Side-chain mutations in a minibinder against a PadR family regulator

Target, a PadR family transcriptional regulator from Metallosphaera: MPYKETPKMMIIRGLLQVIVVYILCRYGDMYGYQIKLHIEKLHKRKIPHGVMYTTLKRMVRNGLLTSYTKEGKTFYKVTPDGRDFLRNHLYILDNVNEIIREILGYCSVTFEKQDLGKE

Starting design, a minibinder of 94 residues: SPIAKLFQLLYDFPVELNKLVLSSEKGTPALPKQKKLFKDFSKEFHKLNKKFKKKPTKKLAKKIFKLIYDYFAKSYKIANEQDAIELKEDKKNN

Co-folded model of the target and the binder:
Amino acid sequence: MPYKETPKMMIIRGLLQVIVVYILCRYGDMYGYQIKLHIEKLHKRKIPHGVMYTTLKRMVRNGLLTSYTKEGKTFYKVTPDGRDFLRNHLYILDNVNEIIREILGYCSVTFEKQDLGKE
Amino acid sequence: SPIAKLFQLLYDFPVELNKLVLSSEKGTPALPKQKKLFKDFSKEFHKLNKKFKKKPTKKLAKKIFKLIYDYFAKSYKIANEQDAIELKEDKKNN
């Protein structure tokens, strides 16, 4: 069976640039495969190599990262603009977290009422 | 109603995520496509949700769930198509 792409995959794509900056700020410069592995540990889902590649390329093009060659590998470094990008998107992460918490709370209460009758 | 609250939360979620999607596609042809997709989605959501609040029906609820699911699927398709274009261009000389 071909692997199905789900809404969860679409959500992580929208967050991917933010997570990349976070990983590099947290752990320092690293090459693309290392970034991929860190994200996969955090989210416990595989990231297609092509998605990682296009994401990193766009981030360099847009000035969020710079790249340099070290020992035959391309390493990525967060720029001041990349740090600003993370800072400016923290509010969005807070909002998403609150929405998720409210949905989980709603579903927990609502489903329990269905199981035990209306309260 | 409890279902109306859930629909608002399910709408608020793509509102926030759309901001991240637009940031990730900055400088690409996908950006205007994502903007138009979200605009059309938002307009239809408000239309259906307004009807649902006046007269909650299972049919309208199913339409709202489908609309939200279809938004994510279409947004993902736009992103995938742009990724494929960029990968193809890079393989020519790399």

The site is largely helical. Binder helix 1 lies along a mostly hydrophobic stretch of the target that includes L15, I92, V96, I99, I103 and Y106. Binder helix 3 covers target M10 and presents acidic side chains to target R13, K57 and R58. All structures and binding outcomes here are computed predictions, not measurements. Each candidate is made from the current lead, initially the starting design.

1. Following N94M, the complex is predicted to be about equally stable. The binder's terminal asparagine only grazes target Y53, and methionine finds no lasting partner, suggesting that this position contributes little.

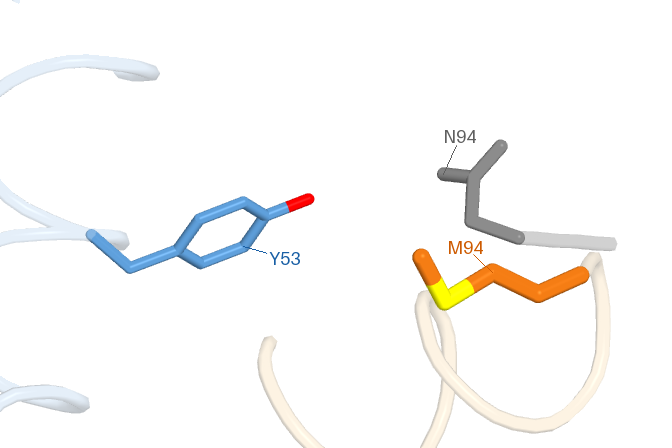
N94M beside target Y53, with the old side chain in gray, the new one in orange and target residues in blue. In every panel, a dashed line is a polar contact in that particular model; the description keeps to bonds found in a majority of the models.

2. The Y76N variant looks, in prediction, like neither a better nor a worse binder than the current lead. The smaller asparagine on helix 3 still rests against target M10, so the aromatic ring appears dispensable.

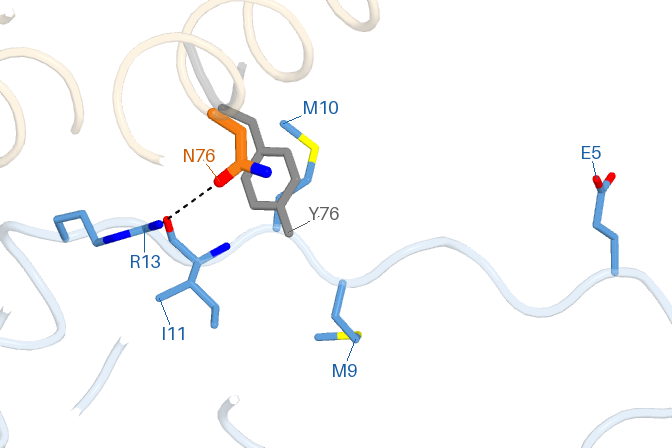
Y76N with target M9, M10 and R13.

3. The predicted binding verdict for L10F+T28I is much worsened. In the current lead, L10 on helix 1 brushes target I103, and loop residue T28 lies against target R58. Both replacements add hydrophobic bulk, but the variant cannot be placed reliably, so its contacts cannot explain the loss or assign it to either mutation.

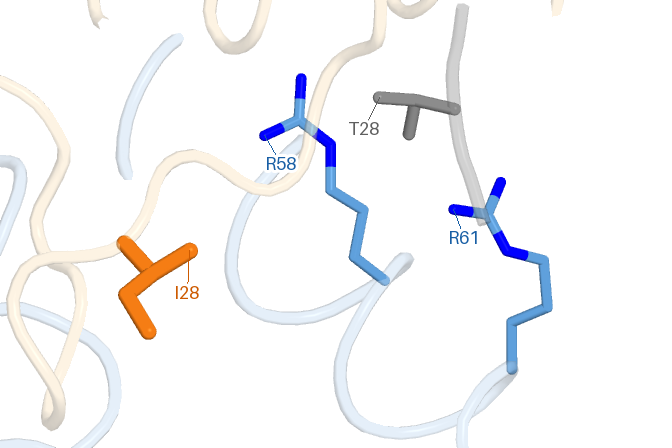
T28I with target R58 and R61, the variant laid onto the earlier design's pose.

4. Following I3M+K26E, modelled stability is about the same. Methionine on helix 1 skims target Y106, as isoleucine does. At loop position 26, the backbone hydrogen bond to target N62 gives way to slight contact with target R61 and N62, so the new negative charge gains no salt bridge.

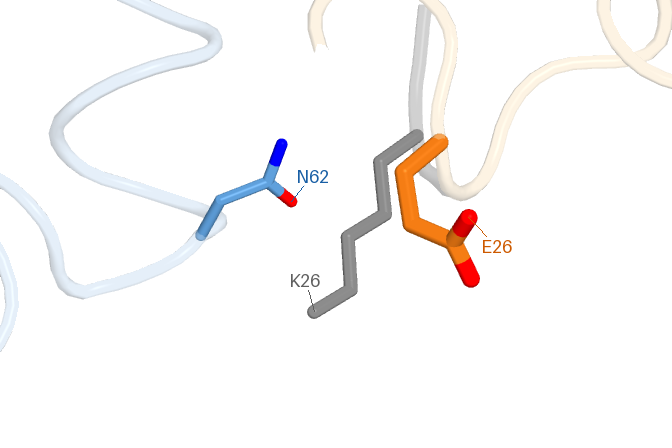
K26E beside target N62.

5. The S24E+Y76K variant is predicted to bind worse than the current lead. On helix 1, E24 replaces a backbone hydrogen bond to target R58 with a salt bridge and bonds to the backbone of target G14. Binder K76, however, leaves target M10, and binder E16 loses its hydrogen bond to target N95. The new polar contacts may not repay these losses, although neither mutation is isolated.

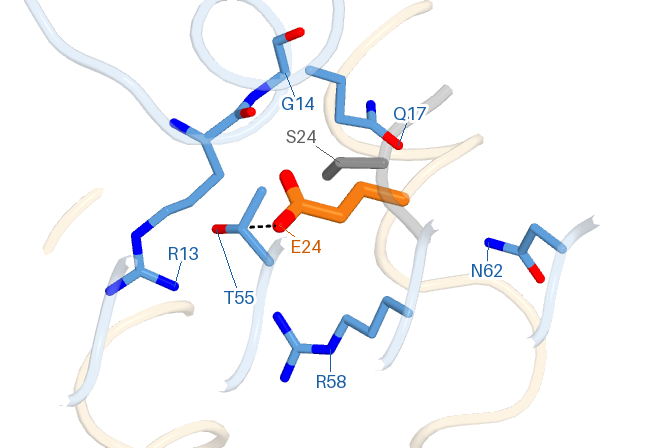
S24E with target R13, G14, Q17 and R58.

6. For K26R, the computed binding verdict is steady. Arginine preserves the loop's charge but holds no target contact. The backbone hydrogen bonds from binder position 26 to target N62 and from binder S24 to target R58 both disappear, which suggests that neither is essential.

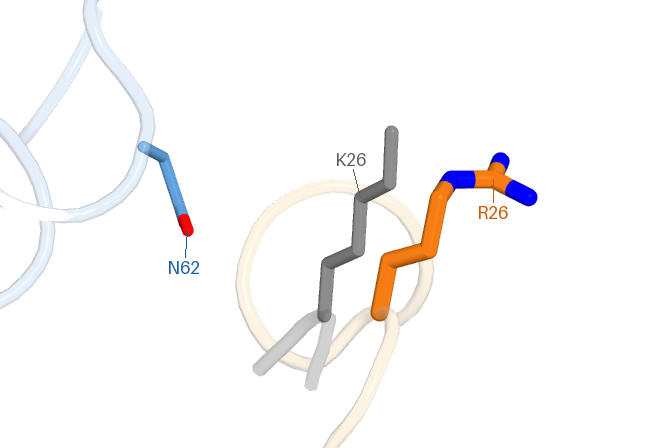
K26R beside target N62.

7. Following A79I+N80D, the complex is predicted to be less stable. On helix 3 of the current lead, A79 grazes target R13 and N80 forms a hydrogen bond with it. Aspartate could in principle pair with that arginine, while isoleucine needs more room, but the variant's placement is too uncertain to reveal the cause.

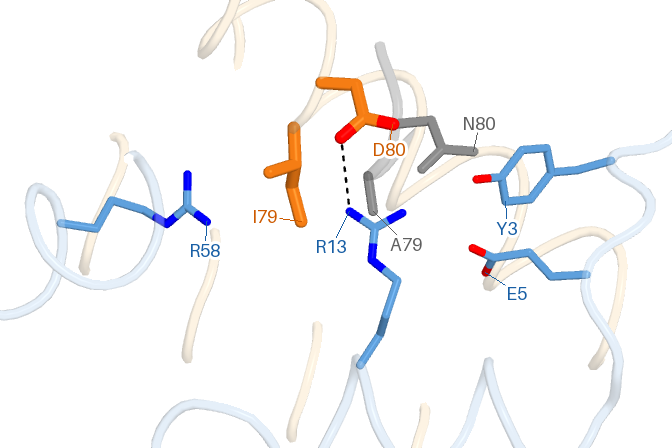
A79I+N80D with target Y3, E5, R13 and R58.

8. The P2L variant is expected to bind about as well as the current lead. Leucine at the start of helix 1 keeps the packing against target Y106 without the backbone hydrogen bond, so nonpolar contact may suffice here.

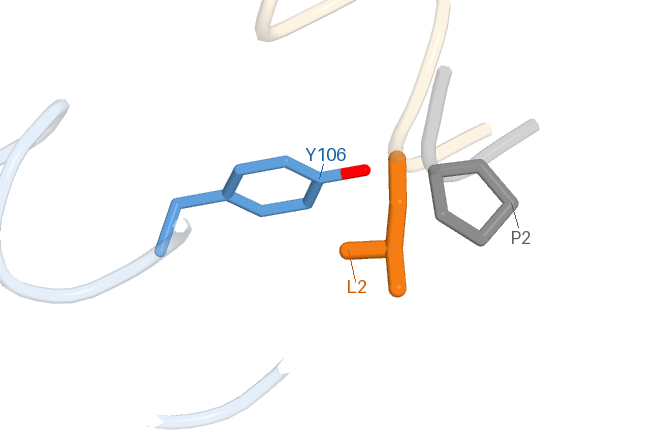
P2L beside target Y106.

9. Predicted binding holds steady with Q34L+Y76N. Position 34 on helix 2 has no persistent target contact with either side chain. Binder N76 now forms hydrogen bonds to target R13 and the backbone of target K4, and touches target E5, M9 and M10. These added contacts bring no evident net benefit.

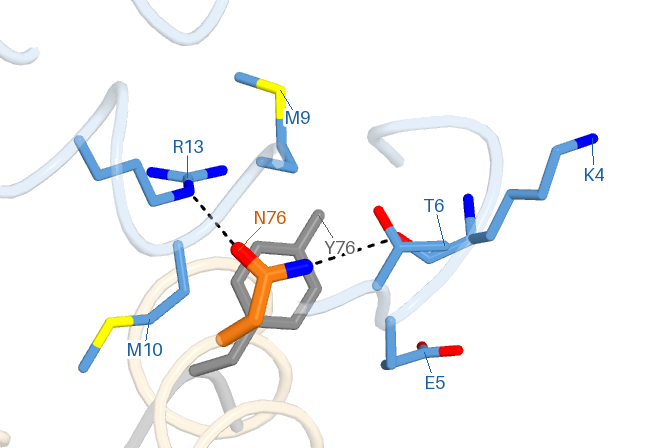
Y76N with target K4, E5, M9, M10 and R13.

10. Following A73V+Y76R, the modelled complex is about as stable as before. On helix 3, valine loses alanine's faint contact with target M10, and arginine only skims target M9 and M10. A new salt bridge between binder K5 and target E102 may offset the looser packing.

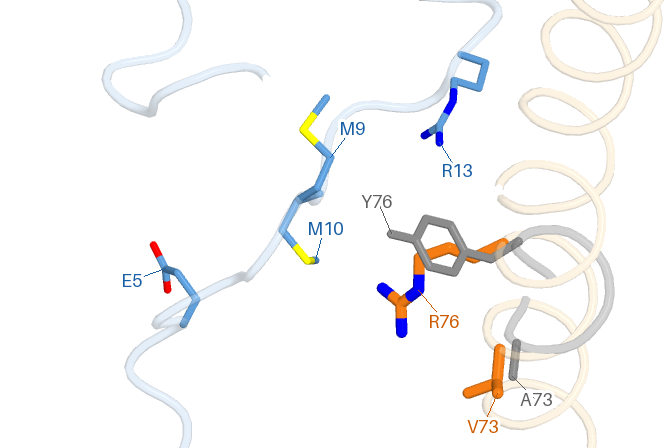
A73V+Y76R with target E5, M9, M10 and R13.

11. The L6K variant looks neither better nor worse in predicted binding. This helix 1 position exchanges packing against target Y106 for a salt bridge with target E102. The binder shifts, with its L10 replacing its L9 against target I103, in what seems an even trade. The starting design is still the current lead.

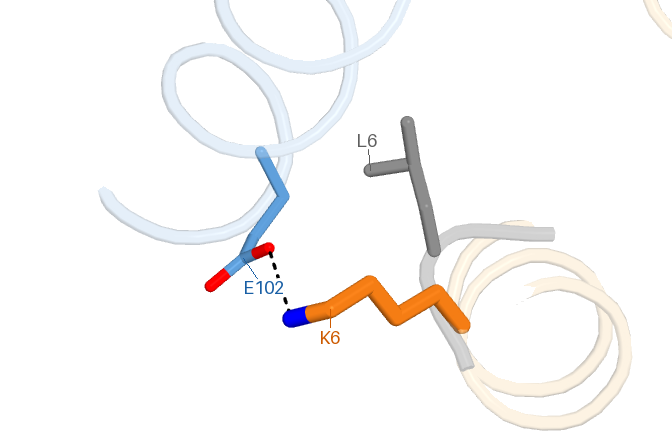
L6K beside target E102, the old binder laid onto the new pose.

12. The predicted binding verdict for E25F is improved. Glutamate at the end of helix 1 hardly reaches target R58, whereas phenylalanine packs against it. An aromatic face can interact favorably with arginine's flat, charged group, which may explain the gain. Binder L17, V21 and F72 also gain contacts with target G14, M10 and P7, respectively. This candidate becomes the current lead.

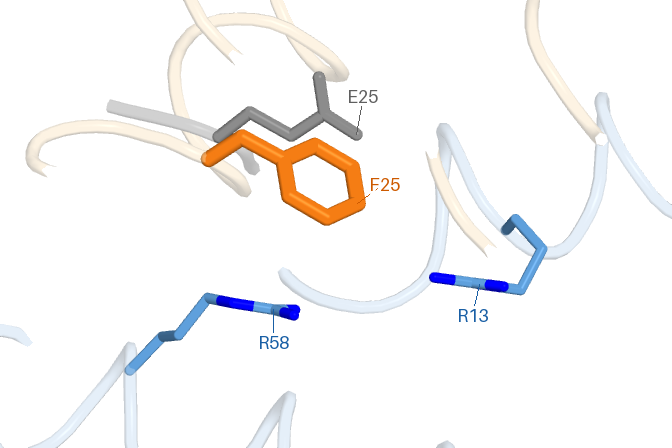
E25F with target R13 and R58.

13. Following E86K, the complex is predicted to be far less stable. Glutamate on helix 3 forms a salt bridge with target R58, while lysine brings a positive charge close to target R61. The binder shifts and loses contacts with target P7, M10 and I11. Replacing attraction with repulsion is the likely cause, and the mutation is dropped.

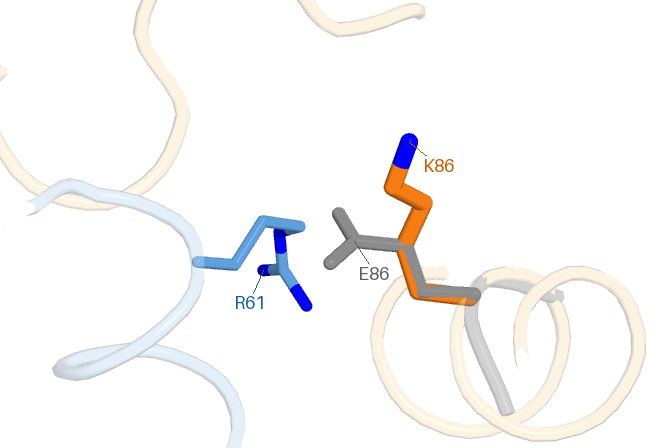
E86K beside target R61, the old binder laid onto the new pose.

14. The L6F+Y76L variant looks, in prediction, like a better binder than the current lead. In the E25F background, binder L6 has no stable contact, and phenylalanine reaches target Y106. Binder L76 retains tyrosine's packing against target T6, M9 and M10, exchanging target R13 for M1, and binder Y69 gains a hydrogen bond to target T6. Both aromatic contact and leucine's fit among methionines are plausible contributors, but their effects cannot be separated. Both mutations are carried forward.

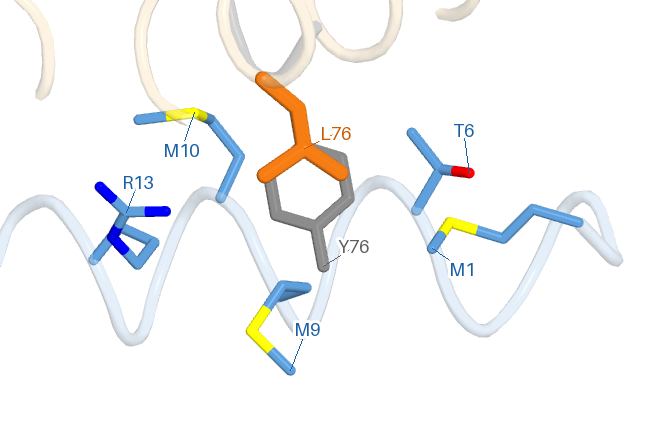
Y76L with target M1, T6, M9, M10 and R13.

15. For S75A, the computed binding verdict is steady. Either small side chain on helix 3 sits against target M10, so the hydroxyl seems unnecessary. The current lead keeps serine.

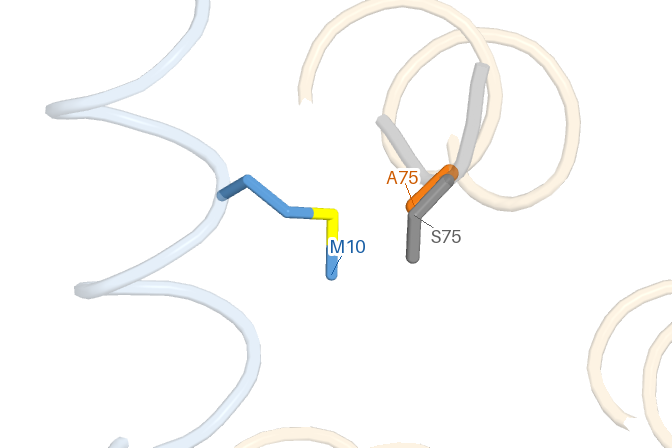
S75A beside target M10.

16. Following F6W+A73L, the modelled complex is less stable. Tryptophan still meets target Y106, and leucine turns a glancing contact with target T6 into packing against T6 and P7. However, binder L9, D12 and E16 lose their packing with target I103, I99 and V96, respectively. One or both larger side chains may disturb the seating of helix 1.

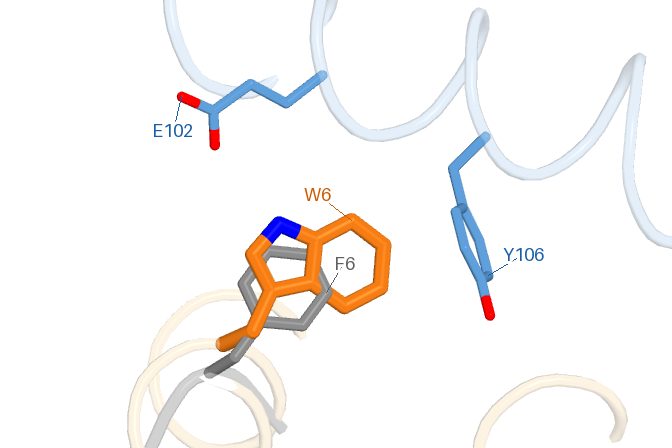
F6W with target E102 and Y106, the old binder laid onto the new pose.

17. The S1M variant is predicted to bind neither better nor worse than the current lead. Methionine at the binder's N terminus reaches target Y106, where serine has no lasting contact. This peripheral packing appears to add little and is not retained.

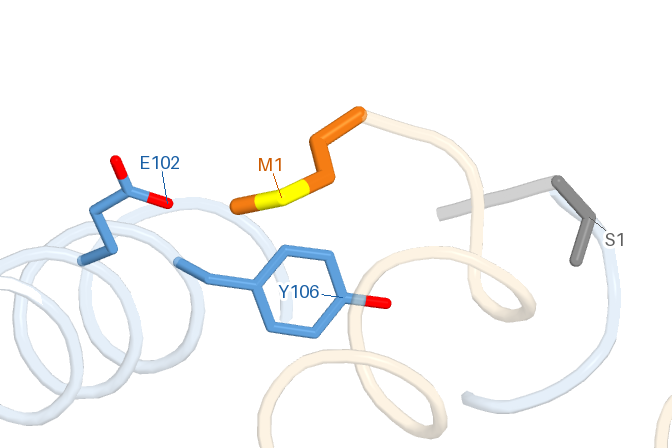
S1M with target E102 and Y106, the old binder laid onto the new pose.

The best design overall is L6F+E25F+Y76L, which has a confidently modelled interface and is predicted to bind far better than the starting design.

Final sequence: SPIAKFFQLLYDFPVELNKLVLSSFKGTPALPKQKKLFKDFSKEFHKLNKKFKKKPTKKLAKKIFKLIYDYFAKSLKIANEQDAIELKEDKKNN

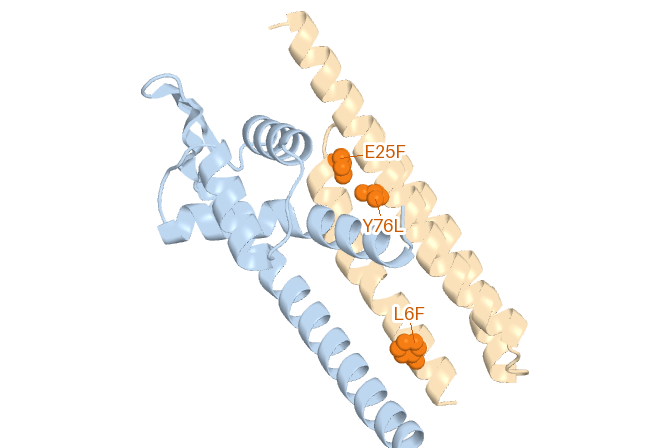
The final complex, with the target in pale blue, the binder in pale orange and the side chains that differ from the start as orange spheres.

The predictions favor a binder that combines hydrophobic packing with an acidic patch. On helix 1, binder L9, F13, L17 and L20 cover the target's nonpolar surface, and E16 hydrogen bonds to target N95. Phenylalanine at binder position 25, against target R58, is the only gain traced to a single mutation. Phenylalanine at position 6 and leucine at position 76 are favored as a pair, meeting target Y106 and the methionines around target M10, where binder Y69 and F72 extend the packing. Further along helix 3, binder N80 hydrogen bonds to target R13, while D83, E86 and D90 complement the positive charges of target R13, K57, R58 and R61.

The clearest thing to avoid is a positive charge at binder position 86. The predictions also disfavor L10F+T28I, S24E+Y76K, A79I+N80D and F6W+A73L, which add bulk or charge at the interface, though each is judged only as a pair. Mutations at the binder's termini and at loop position 26 leave predicted binding about the same.